User: The target is an anti-sigma factor antagonist from Bacteria, and the binder is an antibody Fv, with residues numbered sequentially along each chain. No measured affinities stand behind anything said here about binding: the outcomes are predictions, and the structures are computed too.
Target sequence: MKLNIKNEEGIVSITIEGNLVGSDNNELNTELQKIIDSGMVKLIVNMKNVAQLDSFALGILATSGSEIESRNGKLKFAELQPFVATLFKMMRMNDLFDIYDTYEEALDSFKK
Starting sequences, heavy and light chain: VH: EVQLVQSGAEVKKPGESLKISCKGSGYIFTYYQIHWVRQAPGQRLEWMGSISAVLSNPAYNQKFKDRFVFSLDTSVSTAYLQISSLKAEDTAVYYCARLEGVAFDYWGQGTTVTVSS VL: DIQMTQSPSSVSASVGDRVTITCSASQGDSDILNWYQQKPGKAPKLLIYHVSSLQSGVPSRFSGSGSGTDFTLTISSLQPEDFATYYCQYVDVPLYTFGGGTKLEIK

Structure prediction before any mutation:
């Protein structure tokens, strides 16, 4: 699993390359915490290249999103593959976070 | 290893209340939903609803919205099912189960509740 | 509301037999269907998730198939430990619906 991180005018975009299972979740958690600790609170997670993730990964994303929200930020998701969208629905992530069909829509949502 | 351990059997009279516990161990409790499932004697499994530490509200099967309350104590990794105003028809085995992905991969041993006068 | 019809309600079979159990959803466009085994006095045990995926530690004689609203559990060669009640579970969030069960008995 690889993380490609960009910062464009205060909006941090994280593109995940590969599945979020097992020990790869530790790297995701570490990188998310670094971004949050640096004061960045407008985040987009692009999931276009993620076919599978386990409940530990979902827990990390939900917990990080709650921390960002407590700092008056937003964690947004884009481009979920069909099975990942099912997992998000199972965890009721749709009730907690904004989910966009495309990265561009997620980006535009911050440019209000 | 993942375990869900439930509180012991209960014998109650109609109108009383009870609270069943379900203690999880061997995993990060707050990352998983706990689901409650009822099985009356000789009957099918019935899904009652779910609770999660990361969600603001429990989800209930409409049949169980009235007298059934789910809660958590995350400091002791424990889920609770509270039943008030017990009726004879509440006689059943009550299970807790953990959701992993799309299915219930670990179940508690069940708590037998008998409501009789 | 989704109704699950599970058939047969009971079946008598011998060790070595092939057994099939079916579940049909009255409606729905979900592809999440799970199978559980329950022995008397015990909690259910997950066998198959997501129609056809075998849970870790479950013998390969168990298999699942289906699509749309119709699903099948197959046990290719019964063993003595397979005599139990089997339940399907259809998941169409936020609802989890169990079938009526199939009791598999020794002939």
Take the heavy-chain V54R swap first. It puts a long, charged side chain in CDR-H2 where there is a small apolar one. How does that variant fare?

Expert: Heavy-chain V54R is predicted to be strongly damaging, so the parent sequence stays as it is. In the parent, V54 sits against the target's A62, a small helix residue. With arginine there, the model no longer places residue 54 reliably, so its new contacts can't be described. A likely reason is that a large, charged side chain is a poor replacement for a compact apolar one next to an alanine.

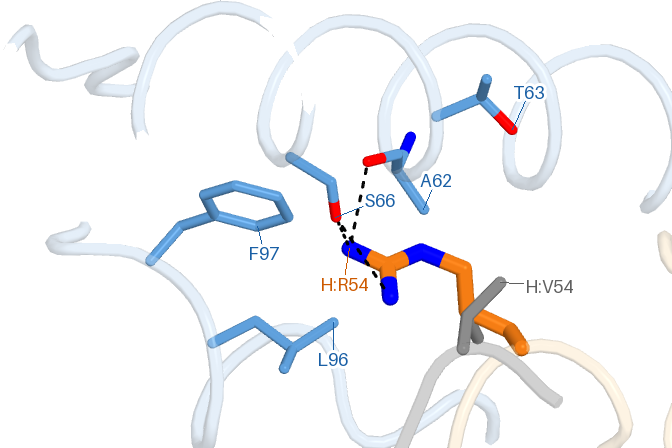
Heavy-chain V54R in close-up, with the old side chain in gray, the new one in orange and target residues A62, T63, S66, L96 and F97 in blue. In every panel, a dashed line is a polar contact in that particular model; some don't hold up in repeat predictions, and the text doesn't count them.

User: Next door in CDR-H2, what does heavy-chain L55P do?

Expert: The predicted effect is strongly negative, and L55 remains in the parent sequence. L55 makes apolar contact with two target residues, R92 in a loop and L96 in a helix. The variant has no dependable placement for P55, so neither contact can be counted on. Proline is apolar too, but it is shorter than leucine and its ring restricts the backbone. Either property could plausibly cost the loop its fit, and the contacts don't say which matters more.

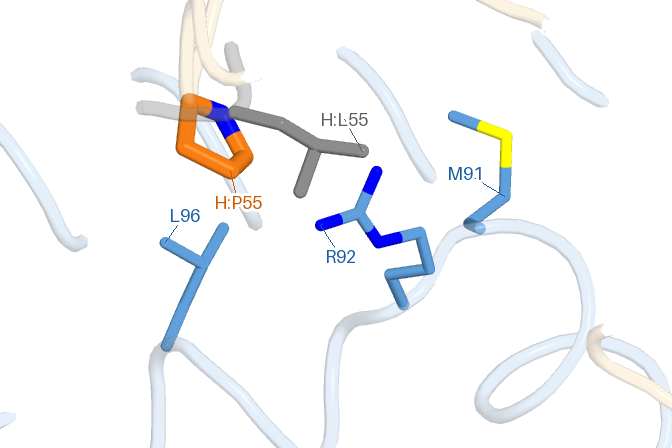
Heavy-chain L55P, with the variant laid onto the earlier design's pose, near target residues M91, R92 and L96.

User: Now the light chain. V93W in CDR-L3 exchanges a small side chain for the largest aromatic one. What happens?

Expert: Light-chain V93W is predicted to be tolerated, with no real change in either direction, and the parent sequence is kept. V93 touches the target's K89 and M90. W93 keeps both and extends to the target's R92, while I32 in CDR-L1 of the light chain loses its contact with the target's T86. The gain in one place may offset the loss in the other, which would fit a flat result.

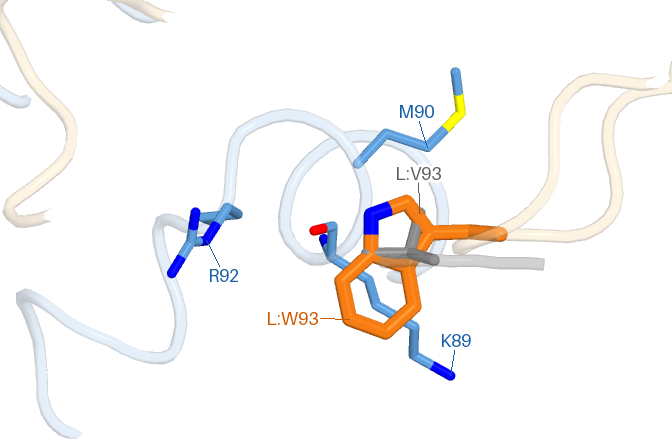
Light-chain V93W in close-up, with target residues K89, M90 and R92.

User: Back to heavy-chain position 55, this time with L55I. The side chain keeps its size and apolar character and changes only its branching. Does that matter?

Expert: This swap is predicted to be harmless, neither better nor worse than the parent sequence, which carries on with leucine. I55 rests on the same two target residues as L55 does, R92 and L96. Isoleucine is about as large and as apolar as leucine, so it can probably do the same job here.

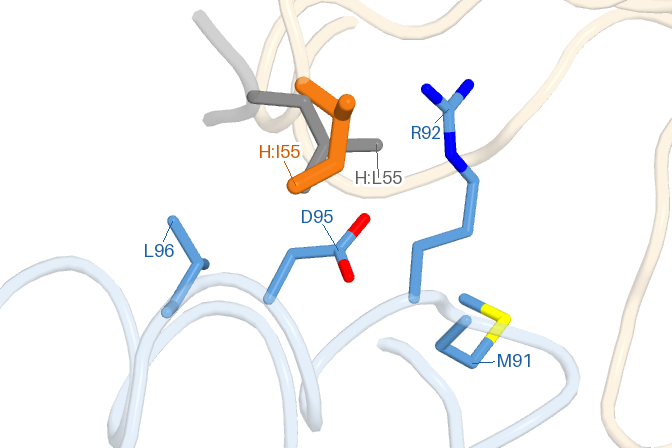
Heavy-chain L55I in close-up, with target residues M91, R92, D95 and L96.

User: In CDR-H1, heavy-chain I28T replaces an apolar side chain with a smaller one that carries a hydroxyl. What is the prediction?

Expert: Heavy-chain I28T is predicted to be tolerated, and the parent sequence keeps I28. Both I28 and T28 lie against the target's F56, an aromatic helix residue. Elsewhere, heavy-chain L55 loses its contact with the target's L96, yet the overall prediction barely moves. Threonine still has a methyl group to offer the phenylalanine ring, which may be enough at this position.

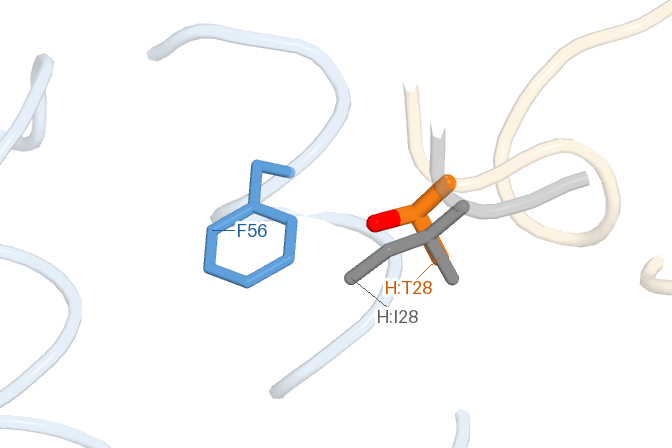
Heavy-chain I28T in close-up, with target residue F56.

User: What about heavy-chain V102G in CDR-H3, which removes the side chain altogether?

Expert: The predicted effect is strongly negative, and the parent sequence keeps V102. That valine touches the target's F83 and M90, both in helices. G102 loses F83 and has only slight contact with the target's L87 and M90. The damage also spreads: heavy-chain L99 and light-chain Y96 both lose their contacts with M90. Glycine has no side chain to fill the space, and it makes a loop more flexible, so the surrounding packing probably loosens.

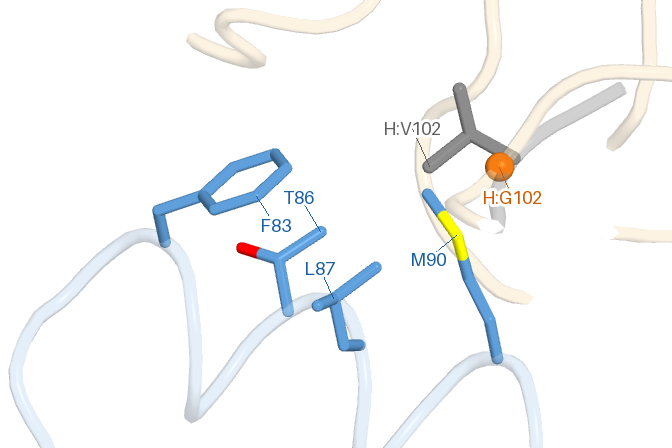
Heavy-chain V102G in close-up, with target residues F83, T86, L87 and M90.

User: Returning to heavy-chain position 55, L55Q brings in a polar side chain of roughly similar length. How does it do?

Expert: Heavy-chain L55Q is predicted to be strongly damaging, so leucine stays in the parent sequence. The parent's contacts with the target's R92 and L96 have no reliable counterpart, because the model can't settle on a placement for Q55. Size alone is an unlikely explanation, since glutamine is not much different from leucine in bulk. The more probable cause is polarity: an amide is less at home than an apolar side chain beside L96.

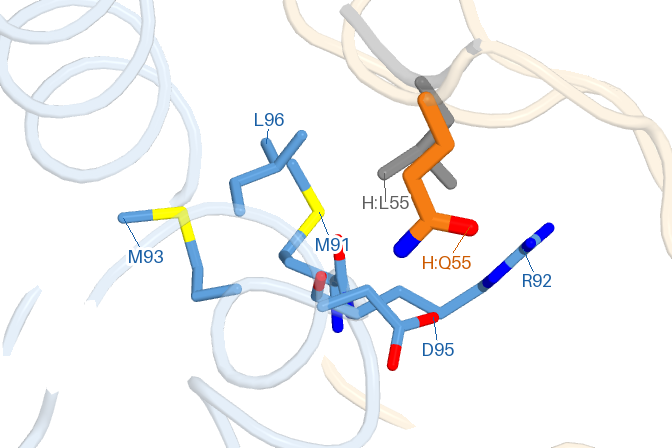
Heavy-chain L55Q, with the variant laid onto the earlier design's pose, near target residues M91, R92, M93, D95 and L96.

User: And L55F at the same heavy-chain position, which is apolar but bulkier and aromatic?

Expert: That one is predicted to be harmless, level with the parent sequence, which is left unchanged. F55 holds on to the target's R92 but exchanges L96 for the neighboring M91. So the contact with L96 is not strictly required, provided another apolar contact takes its place. Across the four swaps at this position, isoleucine and phenylalanine are accepted, while glutamine and proline are not. That pattern suggests a need for a sizable apolar side chain without proline's constraint.

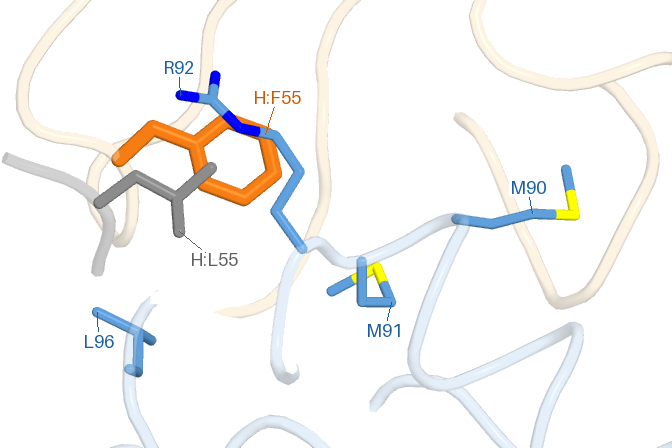
Heavy-chain L55F in close-up, with target residues M90, M91, R92 and L96.

User: In CDR-L3, light-chain D92N removes a negative charge and changes little else. What is its effect?

Expert: Light-chain D92N is predicted to be tolerated, and D92 stays in the parent sequence. D92 has no steady contact with the target, and N92 only grazes the target's K89. With so little interaction before or after, this position probably contributes little directly, and losing the charge makes no visible difference.

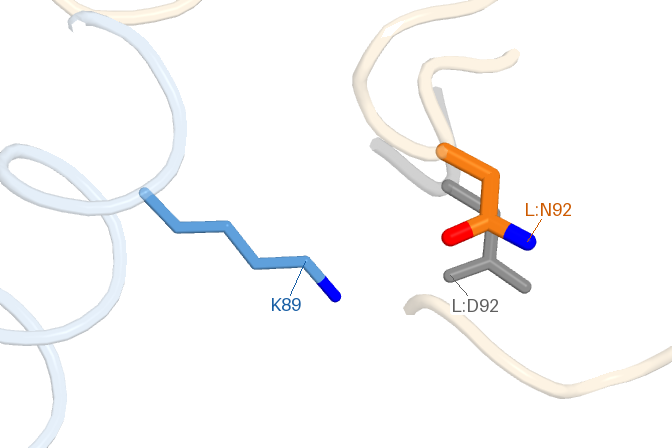
Light-chain D92N in close-up, with target residue K89.

User: Heavy-chain A59Y, late in CDR-H2, puts a large aromatic side chain in place of a methyl group. Does the extra size pay off?

Expert: It is predicted to be neither helpful nor harmful, so the parent sequence keeps A59. Despite its size, Y59 makes no more than the same slight contact with the target's R92 that A59 makes. Meanwhile, the hydrogen bond between the backbone of heavy-chain N57 and R92 disappears. The contacts alone would hint at a small loss, and they don't explain why the prediction stays level.

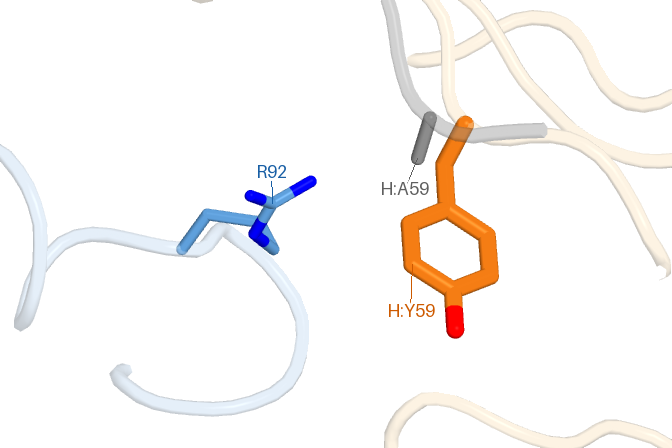
Heavy-chain A59Y in close-up, with target residue R92.

User: Light-chain I32Q, in CDR-L1, changes an apolar side chain to a polar one. How does it come out?

Expert: Light-chain I32Q is predicted to be strongly damaging, and the parent sequence retains I32. The isoleucine sits against the target's T86, whereas Q32 has no trustworthy placement. Polarity is a reasonable suspect, but the lost contact can't be the whole story: the light-chain V93W variant also loses the contact between I32 and T86, and it is tolerated. What seems to hurt is having glutamine at this site, for reasons the contacts don't fully show.

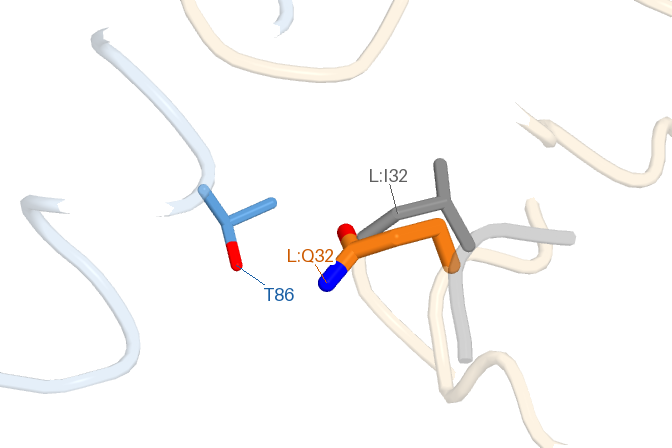
Light-chain I32Q in close-up, with target residue T86.

User: Heavy-chain Q33L goes the other way in CDR-H1, from polar to apolar. What does that do?

Expert: Heavy-chain Q33L is predicted to be advantageous, so it is carried forward and L33 joins the parent sequence. The side chain of Q33 makes a hydrogen bond to the backbone of the target's M90. L33 gives that up and lies against the target's M91 and R92 instead. The likely reason is that apolar contact with M91, and with the carbon chain of R92, is worth more here than the single hydrogen bond.

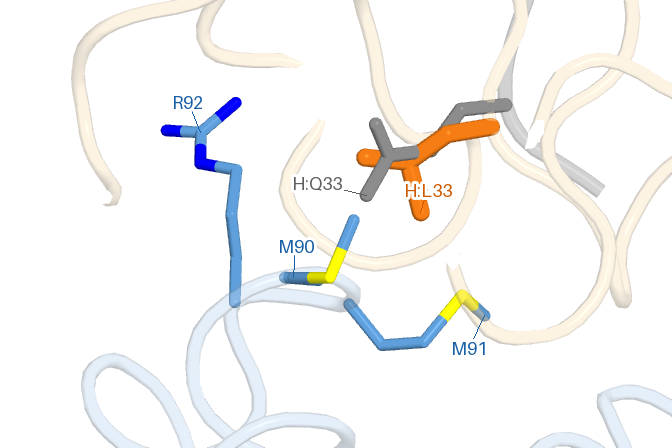
Heavy-chain Q33L in close-up, with target residues M90, M91 and R92.

User: With L33 in place, what does heavy-chain S52W do in CDR-H2, where a very small side chain becomes a very large one?

Expert: The predicted effect is positive, and W52 is carried forward alongside L33. S52 only skims the target's R92. W52 covers far more ground, reaching the target's A62, M91, M93 and L96, and heavy-chain Y31 picks up a contact with the target's T63. A broad aromatic side chain can cover several apolar neighbors at once, which serine is too small to do, and that probably accounts for the gain.

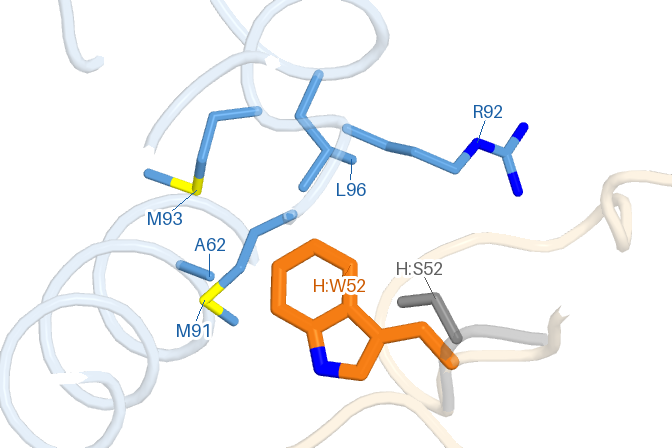
Heavy-chain S52W in close-up, with target residues A62, M91, R92, M93 and L96.

User: On that updated parent sequence, how does heavy-chain L99T in CDR-H3 fare?

Expert: Heavy-chain L99T is predicted to be strongly damaging, and the parent sequence keeps L99 together with L33 and W52. L99 rests on the target's M90. T99 loses that contact and makes only a faint one with the target's S55. Threonine is smaller and more polar than leucine, so it is probably a weak partner for a methionine.

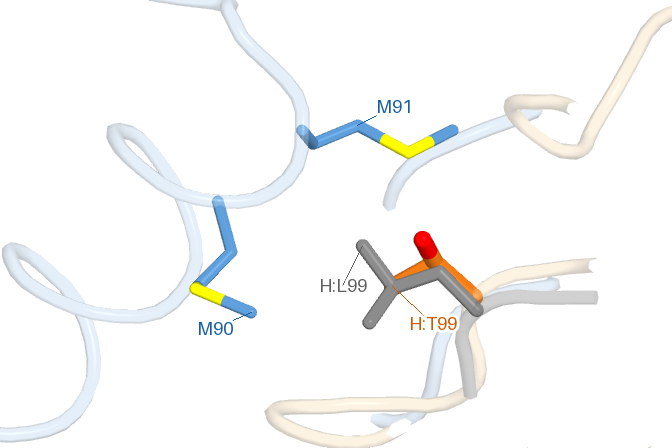
Heavy-chain L99T in close-up, with target residues M90 and M91.

User: And heavy-chain Y31S, in CDR-H1, which removes an aromatic ring?

Expert: This swap is predicted to be harmful, though less severely than L99T, and Y31 stays. In the current parent sequence, Y31 lies across four target residues on a helix: F56, G59, I60 and T63. S31 keeps only light touches, on the target's S55, F56 and M91. Serine is probably too small to replace the surface that the tyrosine ring covers.

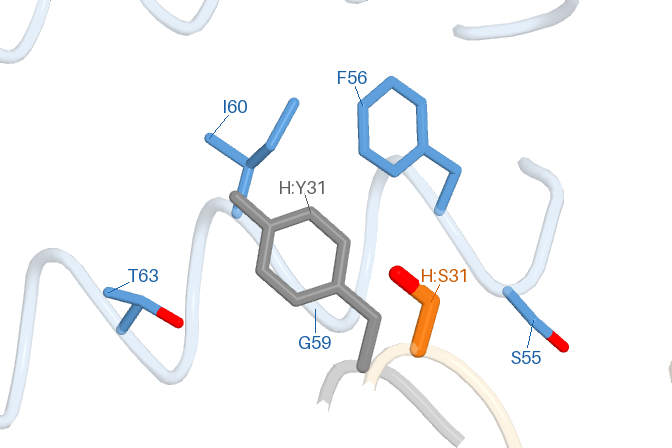
Heavy-chain Y31S in close-up, with target residues S55, F56, G59, I60 and T63.

User: So which sequence comes out best overall?

Expert: The best is the starting design with heavy-chain Q33L+S52W. It is predicted to be far better than the start, and its computed interface is a confident one.
Final sequences, heavy and light chain: VH: EVQLVQSGAEVKKPGESLKISCKGSGYIFTYYLIHWVRQAPGQRLEWMGSIWAVLSNPAYNQKFKDRFVFSLDTSVSTAYLQISSLKAEDTAVYYCARLEGVAFDYWGQGTTVTVSS VL: DIQMTQSPSSVSASVGDRVTITCSASQGDSDILNWYQQKPGKAPKLLIYHVSSLQSGVPSRFSGSGSGTDFTLTISSLQPEDFATYYCQYVDVPLYTFGGGTKLEIK

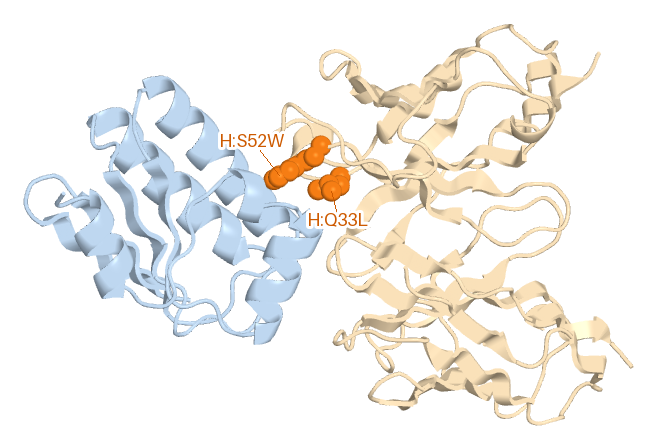
The whole final complex, with the target in pale blue, the binder in pale orange and the side chains that differ from the start shown as orange spheres.

User: What does this target seem to want from a binder?

Expert: The predictions favor a mostly apolar surface laid over the target's helices, and heavy-chain CDR-H1 and CDR-H2 carry much of it. Position 33 does better with leucine than with glutamine, and position 52 better with tryptophan than with serine. Each rests on a single comparison, so other side chains might serve as well. Position 55 accepts leucine, isoleucine or phenylalanine, but not glutamine or proline. Position 54 favors a small apolar valine over arginine, and position 31 favors tyrosine over serine. Position 28 is more forgiving, since threonine does as well as isoleucine.

The target's M90 is a shared anchor. Heavy-chain L99 and V102 meet it, as do light-chain V91, V93 and Y96. The predictions favor keeping L99 and V102 apolar and filled out, because threonine at 99 and glycine at 102 are both costly. Light-chain position 93 takes either valine or tryptophan, and light-chain position 32 favors isoleucine over glutamine.

Polar contacts still have a place. Heavy-chain E100 hydrogen-bonds through its side chain to the backbone of the target's S55, and the backbones of heavy-chain G101 and N57 bond to S55 and R92. No variant changes these residues, so their importance is untested, and the A59Y result suggests that the N57 bond can be lost without a clear penalty.

What to avoid, then, is a polar or charged side chain where an apolar one meets the helices, proline at heavy-chain 55, and the loss of bulk at heavy-chain 31, 99 or 102. Extra size helps only where it finds something to touch: the predictions reward it at heavy-chain 52, but not at heavy-chain 59 or light-chain 93.